An exposed helical isoleucine sits at the center of this site on the target, a PqqD family protein from an unclassified Rothia. Hydrophobic and amide side chains surround it, and acidic residues line the rim. The binder is a nanobody. All structures and binding effects described here are computed predictions, with no experimental measurement behind them.

Target sequence: MLYSRHRASAFTLRSDVESTENFETDCLYIANLETSVISIIDGVGIAIWNLLEEPIEDIDLIAAVAQIFGETSEVVAEGTLTFLEHLQESGFVEIQ

Starting nanobody: EVQLVESGGGLVQAGGSLRLSCVASGIDVRKSYLAWYRQPPGNERDWVATIMFSSTNYADSVKGRFTVSRDNAKNTLYLQMNSLEPEDTATYYCWDYSRKIWGQGTLVTVSS

Backbone model:
């Protein structure tokens, strides 16, 4: 399954708004500008959002998350897919 | 626009050391998800190491021998390779996860 950010998504990092370098405890504010749905994302979710900058297959996204966080693909697969599902249901990502 | 340029490869004796560089432009290495991969002759590209912020992770085959780091002032990613083995012979590539961009590669040959 090829995932991409919804075209109406806008986002910003708390570290950018506050002009800080607290990257490890950062959070991401995202909004769908067509629906006015807003969400706050932290932790692994920020990495997943960054990996969606270009369209990506779910298997490649899972492998990247595993490498970034020092886990196996088996360990992170279910949580990563569940999070993608939530982003899709909330209107922040699309399946292409 | 975004470019990754590797350098520092060469011929080295087993047990030796090399430091590879990946100079980035069009991105900020401080905020980027970056990795080193390698492609042994006649094989696929294999993951070597990843860096995100202060966190680093390594393939089991290189743990304790390789160290990834960055120099933010030079916008450069490094791979310090120690205790090199002939099995480390490969073309080494820098990778940007988010933009899906590879560098051109730098060849490392480890002789016995």
């Amino acid at each position: 399954m090829l995932y991409s950010r919804h075209r109406a998504s806008a986002f910003t990092l708390r570290s950018d708004v506050e002009s800080t370098e607290n990257f490890e405890t950062d959070c991401l504010y995202i909004a769908n500008l067509e629906t006015s749905v807003i969400s706050i994302i932290d932790g692994v979710g920020i990495a997943i959002w960054n990996l969606l900058e270009e369209p990506i297959e779910d298997i490649d996204l899972i492998a990247a998350v595993a490498q970034i966080f020092g886990e196996t693909s088996e360990v992170v697969a279910e949580g990563t897919l569940t999070f993608l599902e939530h982003l899709q249901e909330s209107g922040f990502v699309e399946i292409q | 626009e975004v470019q990754l340029v590797e350098s520092g490869g060469g011929l080295v004796q087993a047990g030796g050391s090399l430091r590879l560089s990946c100079v980035a432009s069009g991105i900020d290495v401080r905020k980027s998800y970056l990795a080193w991969y390698r492609q042994p002759p006649g094989n696929e590209r294999d993951w070597v190491a990843t860096i995100m912020f202060s966190s680093t992770n390594y393939a089991d085959s290189v743990k304790g021998r390789f160290t990834v780091s960055r120099d933010n002032a030079k916008n450069t990613l490094y791979l310090q390779m120690n205790s090199l083995e002939p099995e480390d012979t490969a073309t080494y590539y820098c990778w940007d996860y988010s933009r899906k961009i590879w560098g051109q590669g730098t060849l490392v040959t480890v002789s016995s």

Numbering is sequential along each chain and follows no antibody scheme. The central isoleucine is target Ile68, and all three binder CDRs reach it. Binder Tyr33, in CDR1, lies against Ala47, Asn50 and Ile68, while Thr50 and Met52, in CDR2, cover the stretch from Gln67 to Phe69. Binder Tyr97, in CDR3, meets Leu51, Ala64, Gln67 and Ile68. Framework residues Tyr37 and Trp47 also touch target Gln67.

Each round mutates the parent, meaning the best design so far.

## Round 1: positions 33 and 98

Tyr33His/Ser98Arg scores far below the parent. Binder Tyr33 hydrogen-bonds to target Asn50, and Ser98 to the backbone of that same residue. Histidine offers a smaller, more polar ring, and arginine is much longer than serine, so either might disturb this arrangement. The variant cannot be placed reliably on the target, leaving its contacts unknown.

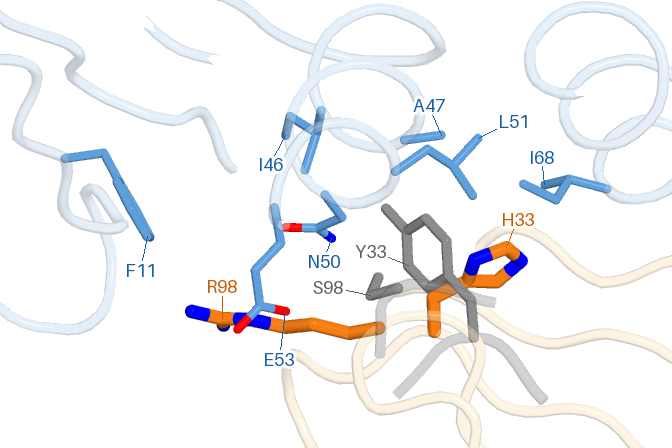
Tyr33His and Ser98Arg near target Asn50, Glu53 and Ile68, with old side chains gray, new ones orange and target residues blue. In every panel, a dashed line is a polar contact in that particular model; the discussion ignores those that don't recur across predictions.

## Round 2: positions 53 and 97

Phe53Ile/Tyr97Leu is predicted to destabilize the complex greatly. In the parent, Phe53 rests against target Phe23 and Glu24, and Tyr97 hydrogen-bonds to target Gln67. No dependable binding geometry emerges for the variant. Both replacements are hydrophobic, which suggests that hydrophobicity alone is insufficient at one or both positions.

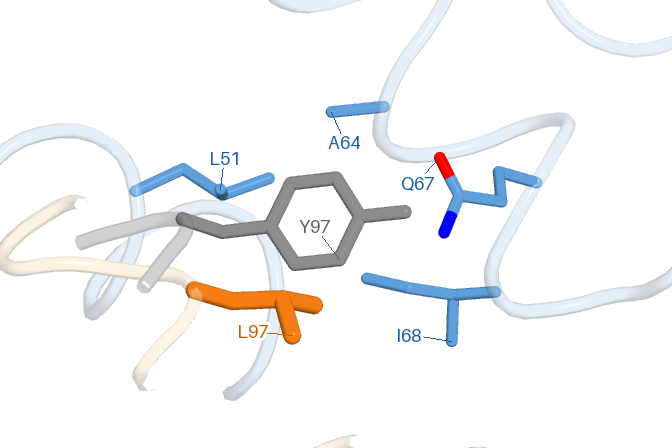
Tyr97Leu beside target Leu51, Ala64, Gln67 and Ile68.

## Round 3: positions 98 and 99

Ser98Asn/Arg99Gly is computed to be highly unfavorable. Both original CDR3 residues touch target Glu53, with Arg99 forming a salt bridge. Glycine cannot supply that charge and may loosen the loop, although the variant's placement is too uncertain to confirm this.

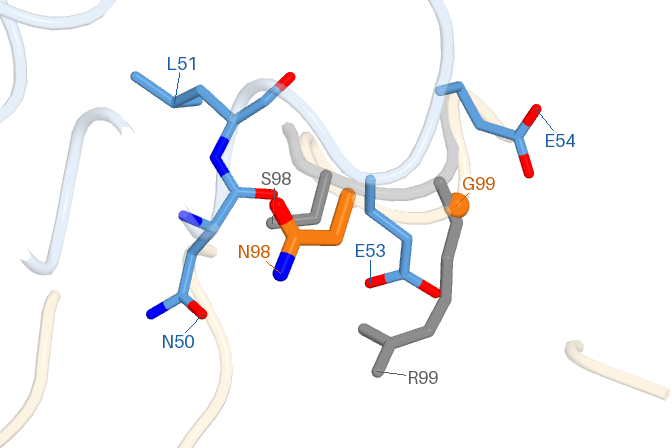
Ser98Asn and Arg99Gly overlaid on the parent's pose, near target Asn50, Glu53 and Glu54.

## Round 4: positions 50 and 99

With Thr50Phe/Arg99Gly, the modelled interaction gets much weaker. Binder Thr50 fits against target Gln67 and Ile68, where a phenyl ring may be too bulky. The arginine that pairs with target Glu53 is also removed again. The model settles on no trustworthy pose, and either mutation could be responsible.

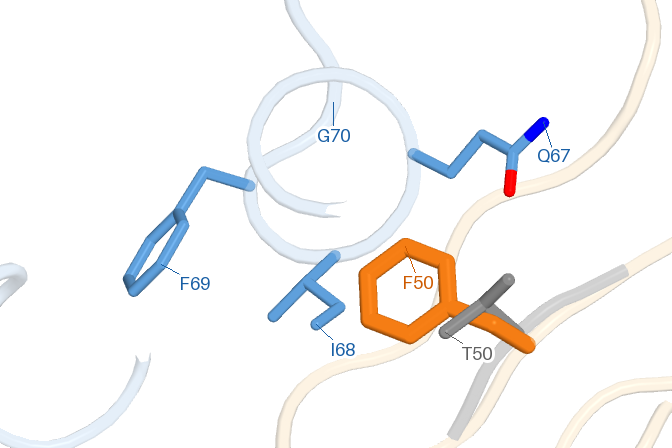
Thr50Phe overlaid on the parent's pose, beside target Gln67, Ile68, Phe69 and Gly70.

## Round 5: positions 97 and 100

The Tyr97Lys/Lys100His variant is expected to be a much weaker binder. Parent Lys100 hydrogen-bonds to the backbone of target Glu54 and touches Ile56, and histidine may lack the reach to do so. Lysine at 97 would bring a charge to a largely nonpolar patch, where shedding water is costly. These are inferences, since the variant has no reliable pose.

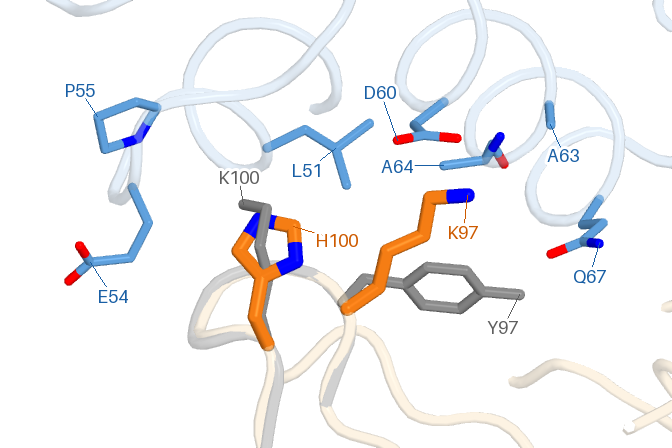
Tyr97Lys and Lys100His overlaid on the parent's pose, near target Leu51, Glu54, Ala64 and Gln67.

## Round 6: positions 97 and 99

Tyr97Lys/Arg99Tyr scores far below the parent. CDR3 keeps its net charge, but gives up the ring beside target Leu51 and Ile68 and the cation beside Glu53. The new contacts cannot be established. A plausible reading is that the location of ring and charge matters more than the loop's composition.

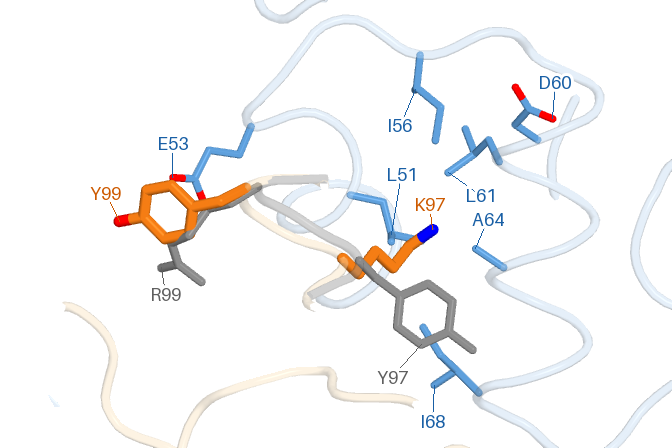
Tyr97Lys and Arg99Tyr overlaid on the parent's pose, near target Leu51, Glu53, Ala64 and Ile68.

## Round 7: positions 33 and 97

Tyr33Leu/Tyr97Leu is computed to be strongly unfavorable. Both parent tyrosines touch target Ile68 while hydrogen-bonding to a nearby residue, Asn50 or Gln67. Leucine has neither a flat face nor a hydroxyl, which may explain why no convincing complex is found.

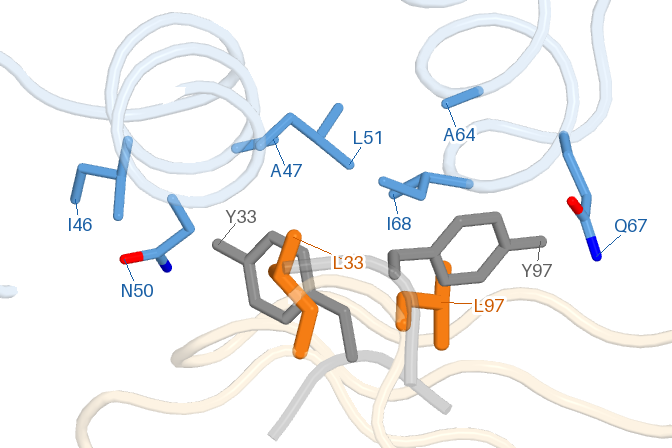
Tyr33Leu and Tyr97Leu among target Ala47, Asn50, Leu51, Gln67 and Ile68.

## Round 8: positions 30 and 54

Arg30Trp/Ser54Asp is predicted to destabilize the complex severely. Binder Arg30 forms a salt bridge with target Glu21, and Ser54 hydrogen-bonds to target Glu24. The mutations remove a positive charge and add a negative one opposite this acidic loop. Poorer charge matching is a likely cause, though the variant's pose is unresolved.

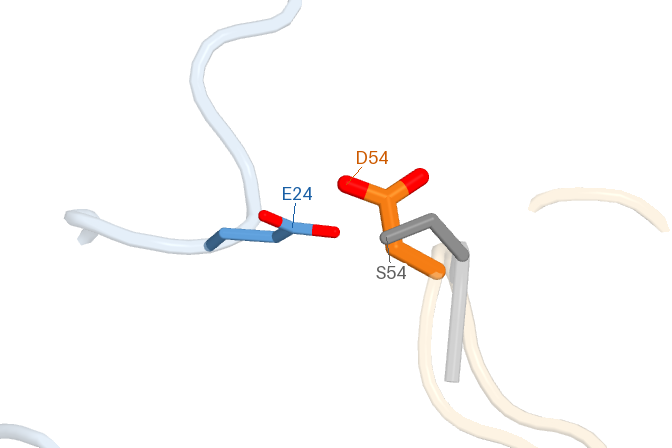
Ser54Asp overlaid on the parent's pose, next to target Glu24.

## Round 9: positions 53 and 97

Phe53Ile/Tyr97Phe makes the modelled interaction much weaker. Phenylalanine keeps the ring at binder position 97 but cannot hydrogen-bond through its side chain to target Gln67, while isoleucine removes the ring facing target Phe23. With paired mutations and no credible pose, the cost of losing the hydroxyl cannot be separated out.

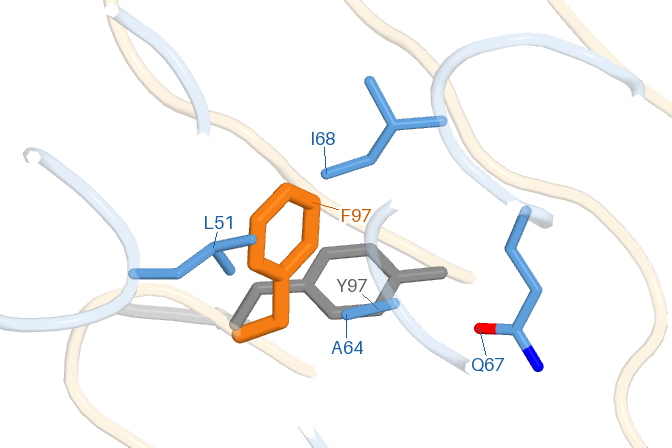
Tyr97Phe overlaid on the parent's pose, beside target Leu51, Ala64, Gln67 and Ile68.

## Round 10: positions 97 and 98

Tyr97Lys/Ser98Phe is expected to give a far weaker binder. A charge again replaces the ring against target Leu51 and Ile68, and a bulky hydrophobe replaces the serine beside target Asn50 and Glu53. Both look like chemical mismatches, but the variant's orientation is too doubtful to show how they act.

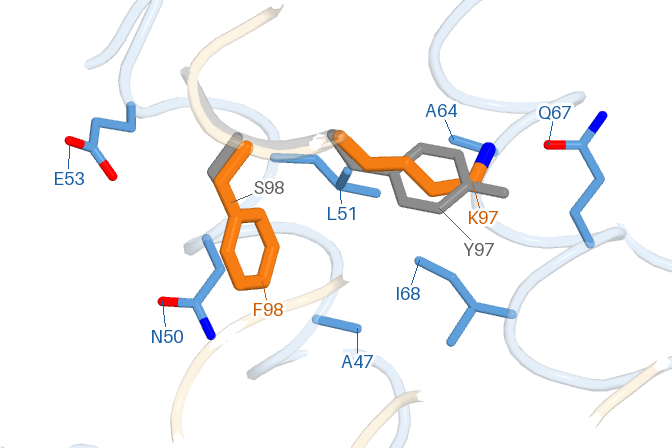
Tyr97Lys and Ser98Phe overlaid on the parent's pose, near target Asn50, Leu51, Glu53 and Ile68.

## Round 11: positions 55 and 100

Ser55Arg/Lys100Arg scores above the parent. Binder Ser55 only grazes target Ile68, whereas Arg55 lies against Phe69 and hydrogen-bonds to its backbone. Arg100 keeps the lysine's bond to the target Glu54 backbone and its Ile56 contact, and adds a bond to the Pro55 backbone. Some packing is lost, between position 100 and target Glu54 and between binder Thr50 and target Gln67.

Arginine's reach and multiple hydrogen-bond donors plausibly suit exposed backbone carbonyls, though neither mutation can be credited alone. Both are carried forward, and this variant replaces the starting design as parent.

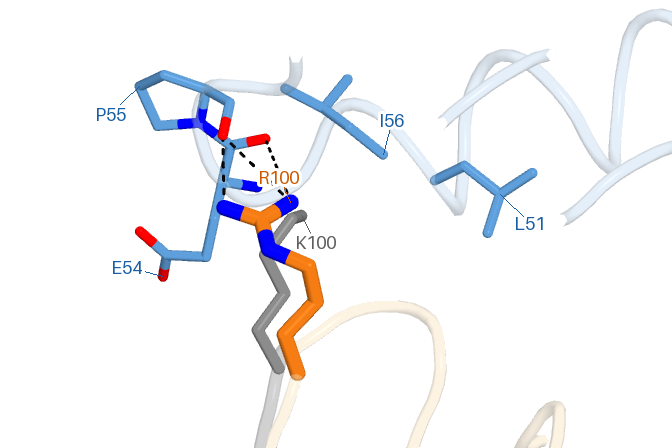
Lys100Arg beside target Leu51, Glu54, Pro55 and Ile56.

## Round 12: positions 33 and 100

Tyr33Ile/Arg100Trp is computed to be very unfavorable. Ile33 still touches target Ala47, Asn50 and Ile68 but loses the hydrogen bond to Asn50. Trp100 meets target Ile56 and Asp60 without the arginine's backbone bonds. Elsewhere, binder Arg30 switches from Glu21 to Asp16, binder Met52 gains Ala47, and binder Tyr97 loses Ile68. Packing apparently fails to make up for the missing hydrogen bonds.

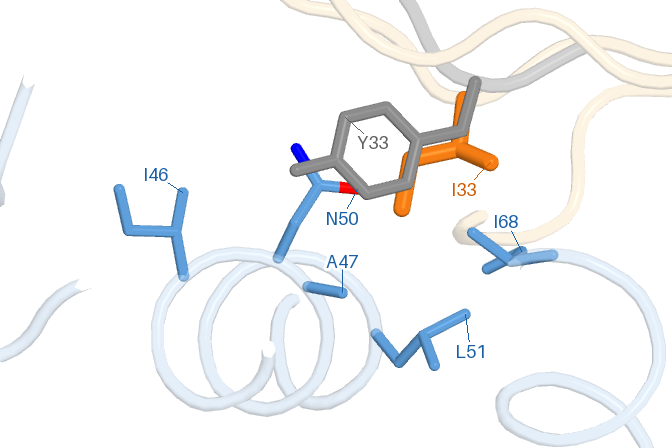
Tyr33Ile among target Ile46, Ala47, Asn50, Leu51 and Ile68.

## Round 13: positions 31 and 98

Lys31Arg/Ser98Lys is predicted to stabilize the complex. Arg31 keeps the salt bridge to target Asp16 and touches Phe23, a contact Lys31 makes in the starting design but not in the parent. Lys98 rests against target Asn50, giving up serine's hydrogen bond to its backbone. Binder Tyr33 also gains target Leu51, and binder Thr50 regains Gln67.

The benefit may come from closer packing, or from extra positive charge near an acidic surface. Both mutations pass into the new parent.

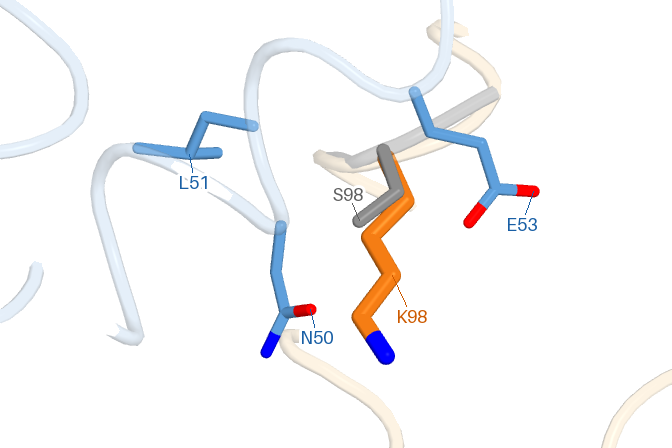
Ser98Lys beside target Asn50, Leu51 and Glu53.

## Round 14: positions 53 and 98

With Phe53Leu/Lys98Tyr, the modelled interaction gets far weaker. The binder loses the ring against target Phe23 and Glu24, and its flexible cation beside target Asn50 becomes a bulky neutral ring. Either could spoil the fit, but no reliable pose is available to tell.

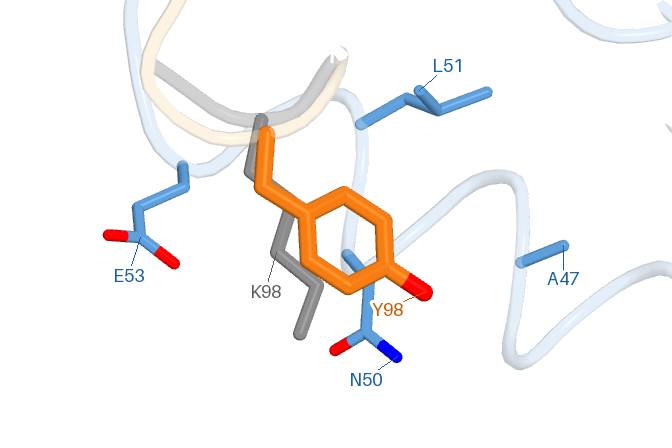
Lys98Tyr overlaid on the parent's pose, near target Ala47, Asn50, Leu51 and Glu53.

## Round 15: positions 30 and 98

Arg30Val/Lys98Asn scores far below the parent. Val30 makes no lasting contact, so the salt bridge to target Glu21 disappears. Asn98 restores the hydrogen bond to the target Asn50 backbone, but binder Arg31, Thr50 and Phe53 lose their packing with Phe23, Gln67 and Glu24, respectively. The restored bond seems to be worth less than the charge and packing given up.

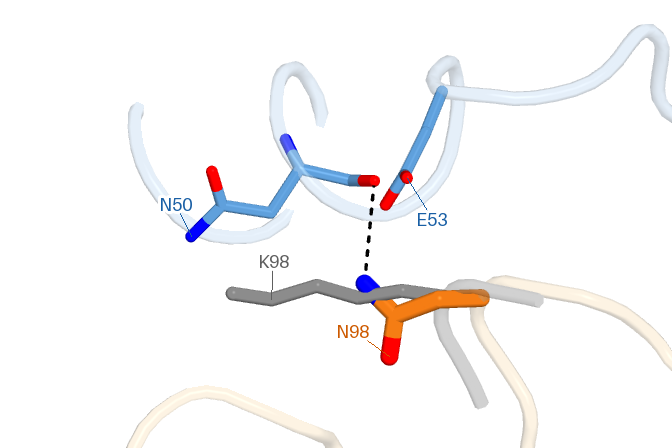
Lys98Asn beside target Asn50 and Glu53.

## Round 16: positions 54 and 97

The Ser54His/Tyr97Phe variant is expected to be a much weaker binder. Ser54 hydrogen-bonds to target Glu24 through both backbone and side chain, whereas His54 hardly reaches it. Phe97 touches target Ala64, Gln67 and Ile68 but loses Leu51 and the hydrogen bond to Gln67.

Binder Tyr33 also loses Leu51, a bond to the Gln67 backbone passes from binder Asn57 to Thr50, and Lys98 gains a salt bridge to target Glu53. These gains apparently do not cover the losses around the two removed hydroxyls.

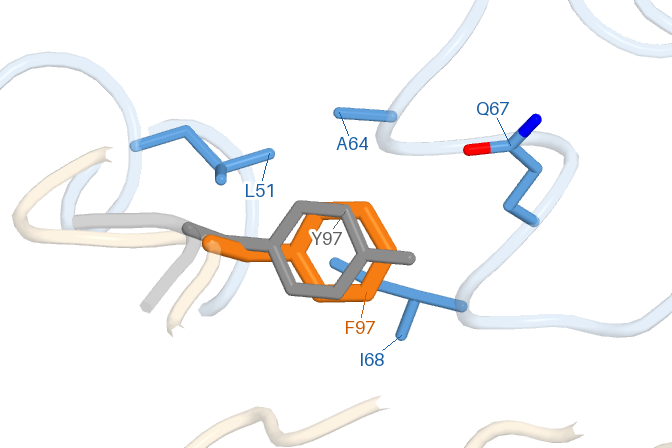
Tyr97Phe beside target Leu51, Ala64, Gln67 and Ile68.

## Round 17: positions 53 and 55

Phe53Tyr/Arg55Ser is predicted to destabilize the complex greatly. Tyr53 keeps target Phe23 but loses Glu24, and returning position 55 to serine removes the contact with target Phe69. A new salt bridge from binder Lys98 to target Glu53 does not compensate. The result fits a useful role for Arg55, but the added hydroxyl at 53 could also be responsible.

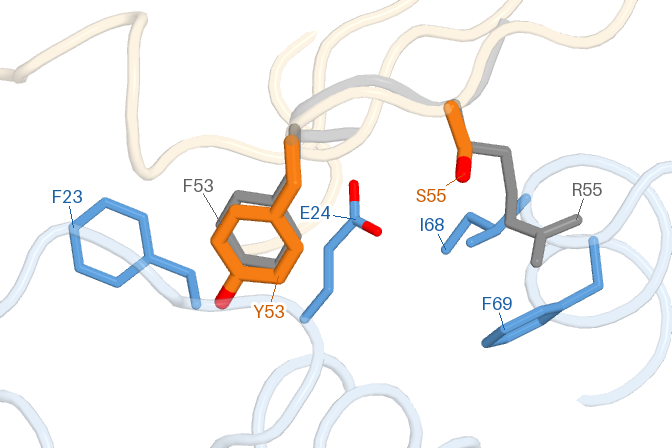
Phe53Tyr and Arg55Ser near target Phe23, Glu24, Ile68 and Phe69.

## The resulting design

The best design is the one from round 13, which carries Lys31Arg/Ser55Arg/Ser98Lys/Lys100Arg and scores far above the starting nanobody. Its interface is predicted with confidence.

Final sequence: EVQLVESGGGLVQAGGSLRLSCVASGIDVRRSYLAWYRQPPGNERDWVATIMFSRTNYADSVKGRFTVSRDNAKNTLYLQMNSLEPEDTATYYCWDYKRRIWGQGTLVTVSS

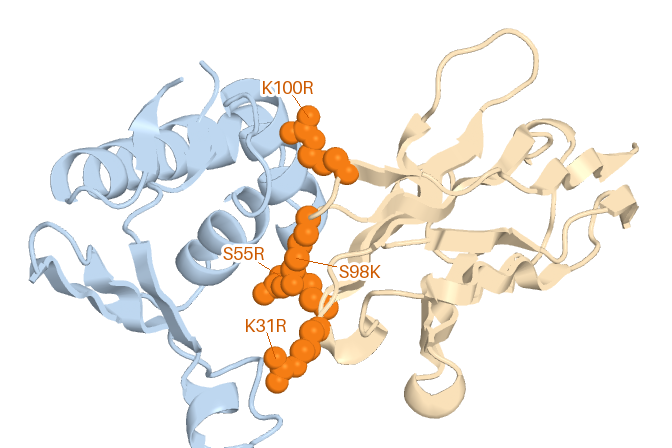
The whole final complex, with the target pale blue, the binder pale orange and the side chains that differ from the start as orange spheres.

## What this target wants

At the center, the predictions favor tyrosines at binder positions 33 and 97, whose rings cover target Leu51 and Ile68 while they hydrogen-bond to Asn50 and Gln67. Compact Thr50 and hydrophobic Met52 complete this core, supported by binder Tyr37, Trp47 and Asn57, although only Thr50 among these is ever varied. Facing target Phe23 and Glu24, the favored pair is phenylalanine at 53 and a small hydrogen-bond donor, serine, at 54.

Around the rim, the predictions favor long, positively charged side chains. Binder arginines at 30, 31 and 99 pair with target Glu21, Asp16 and Glu53. Those at 55 and 100 reach target Phe69 and the Pro55 backbone, and lysine at 98 lies against target Asn50.

Since every mutation is tested with a partner, these preferences are inferences about individual positions. Taken together, the predictions argue against replacing the central tyrosines or Phe53, putting rings at 50, 54, 98 or 100, stripping positive charge from the rim, and placing an acid opposite target Glu24.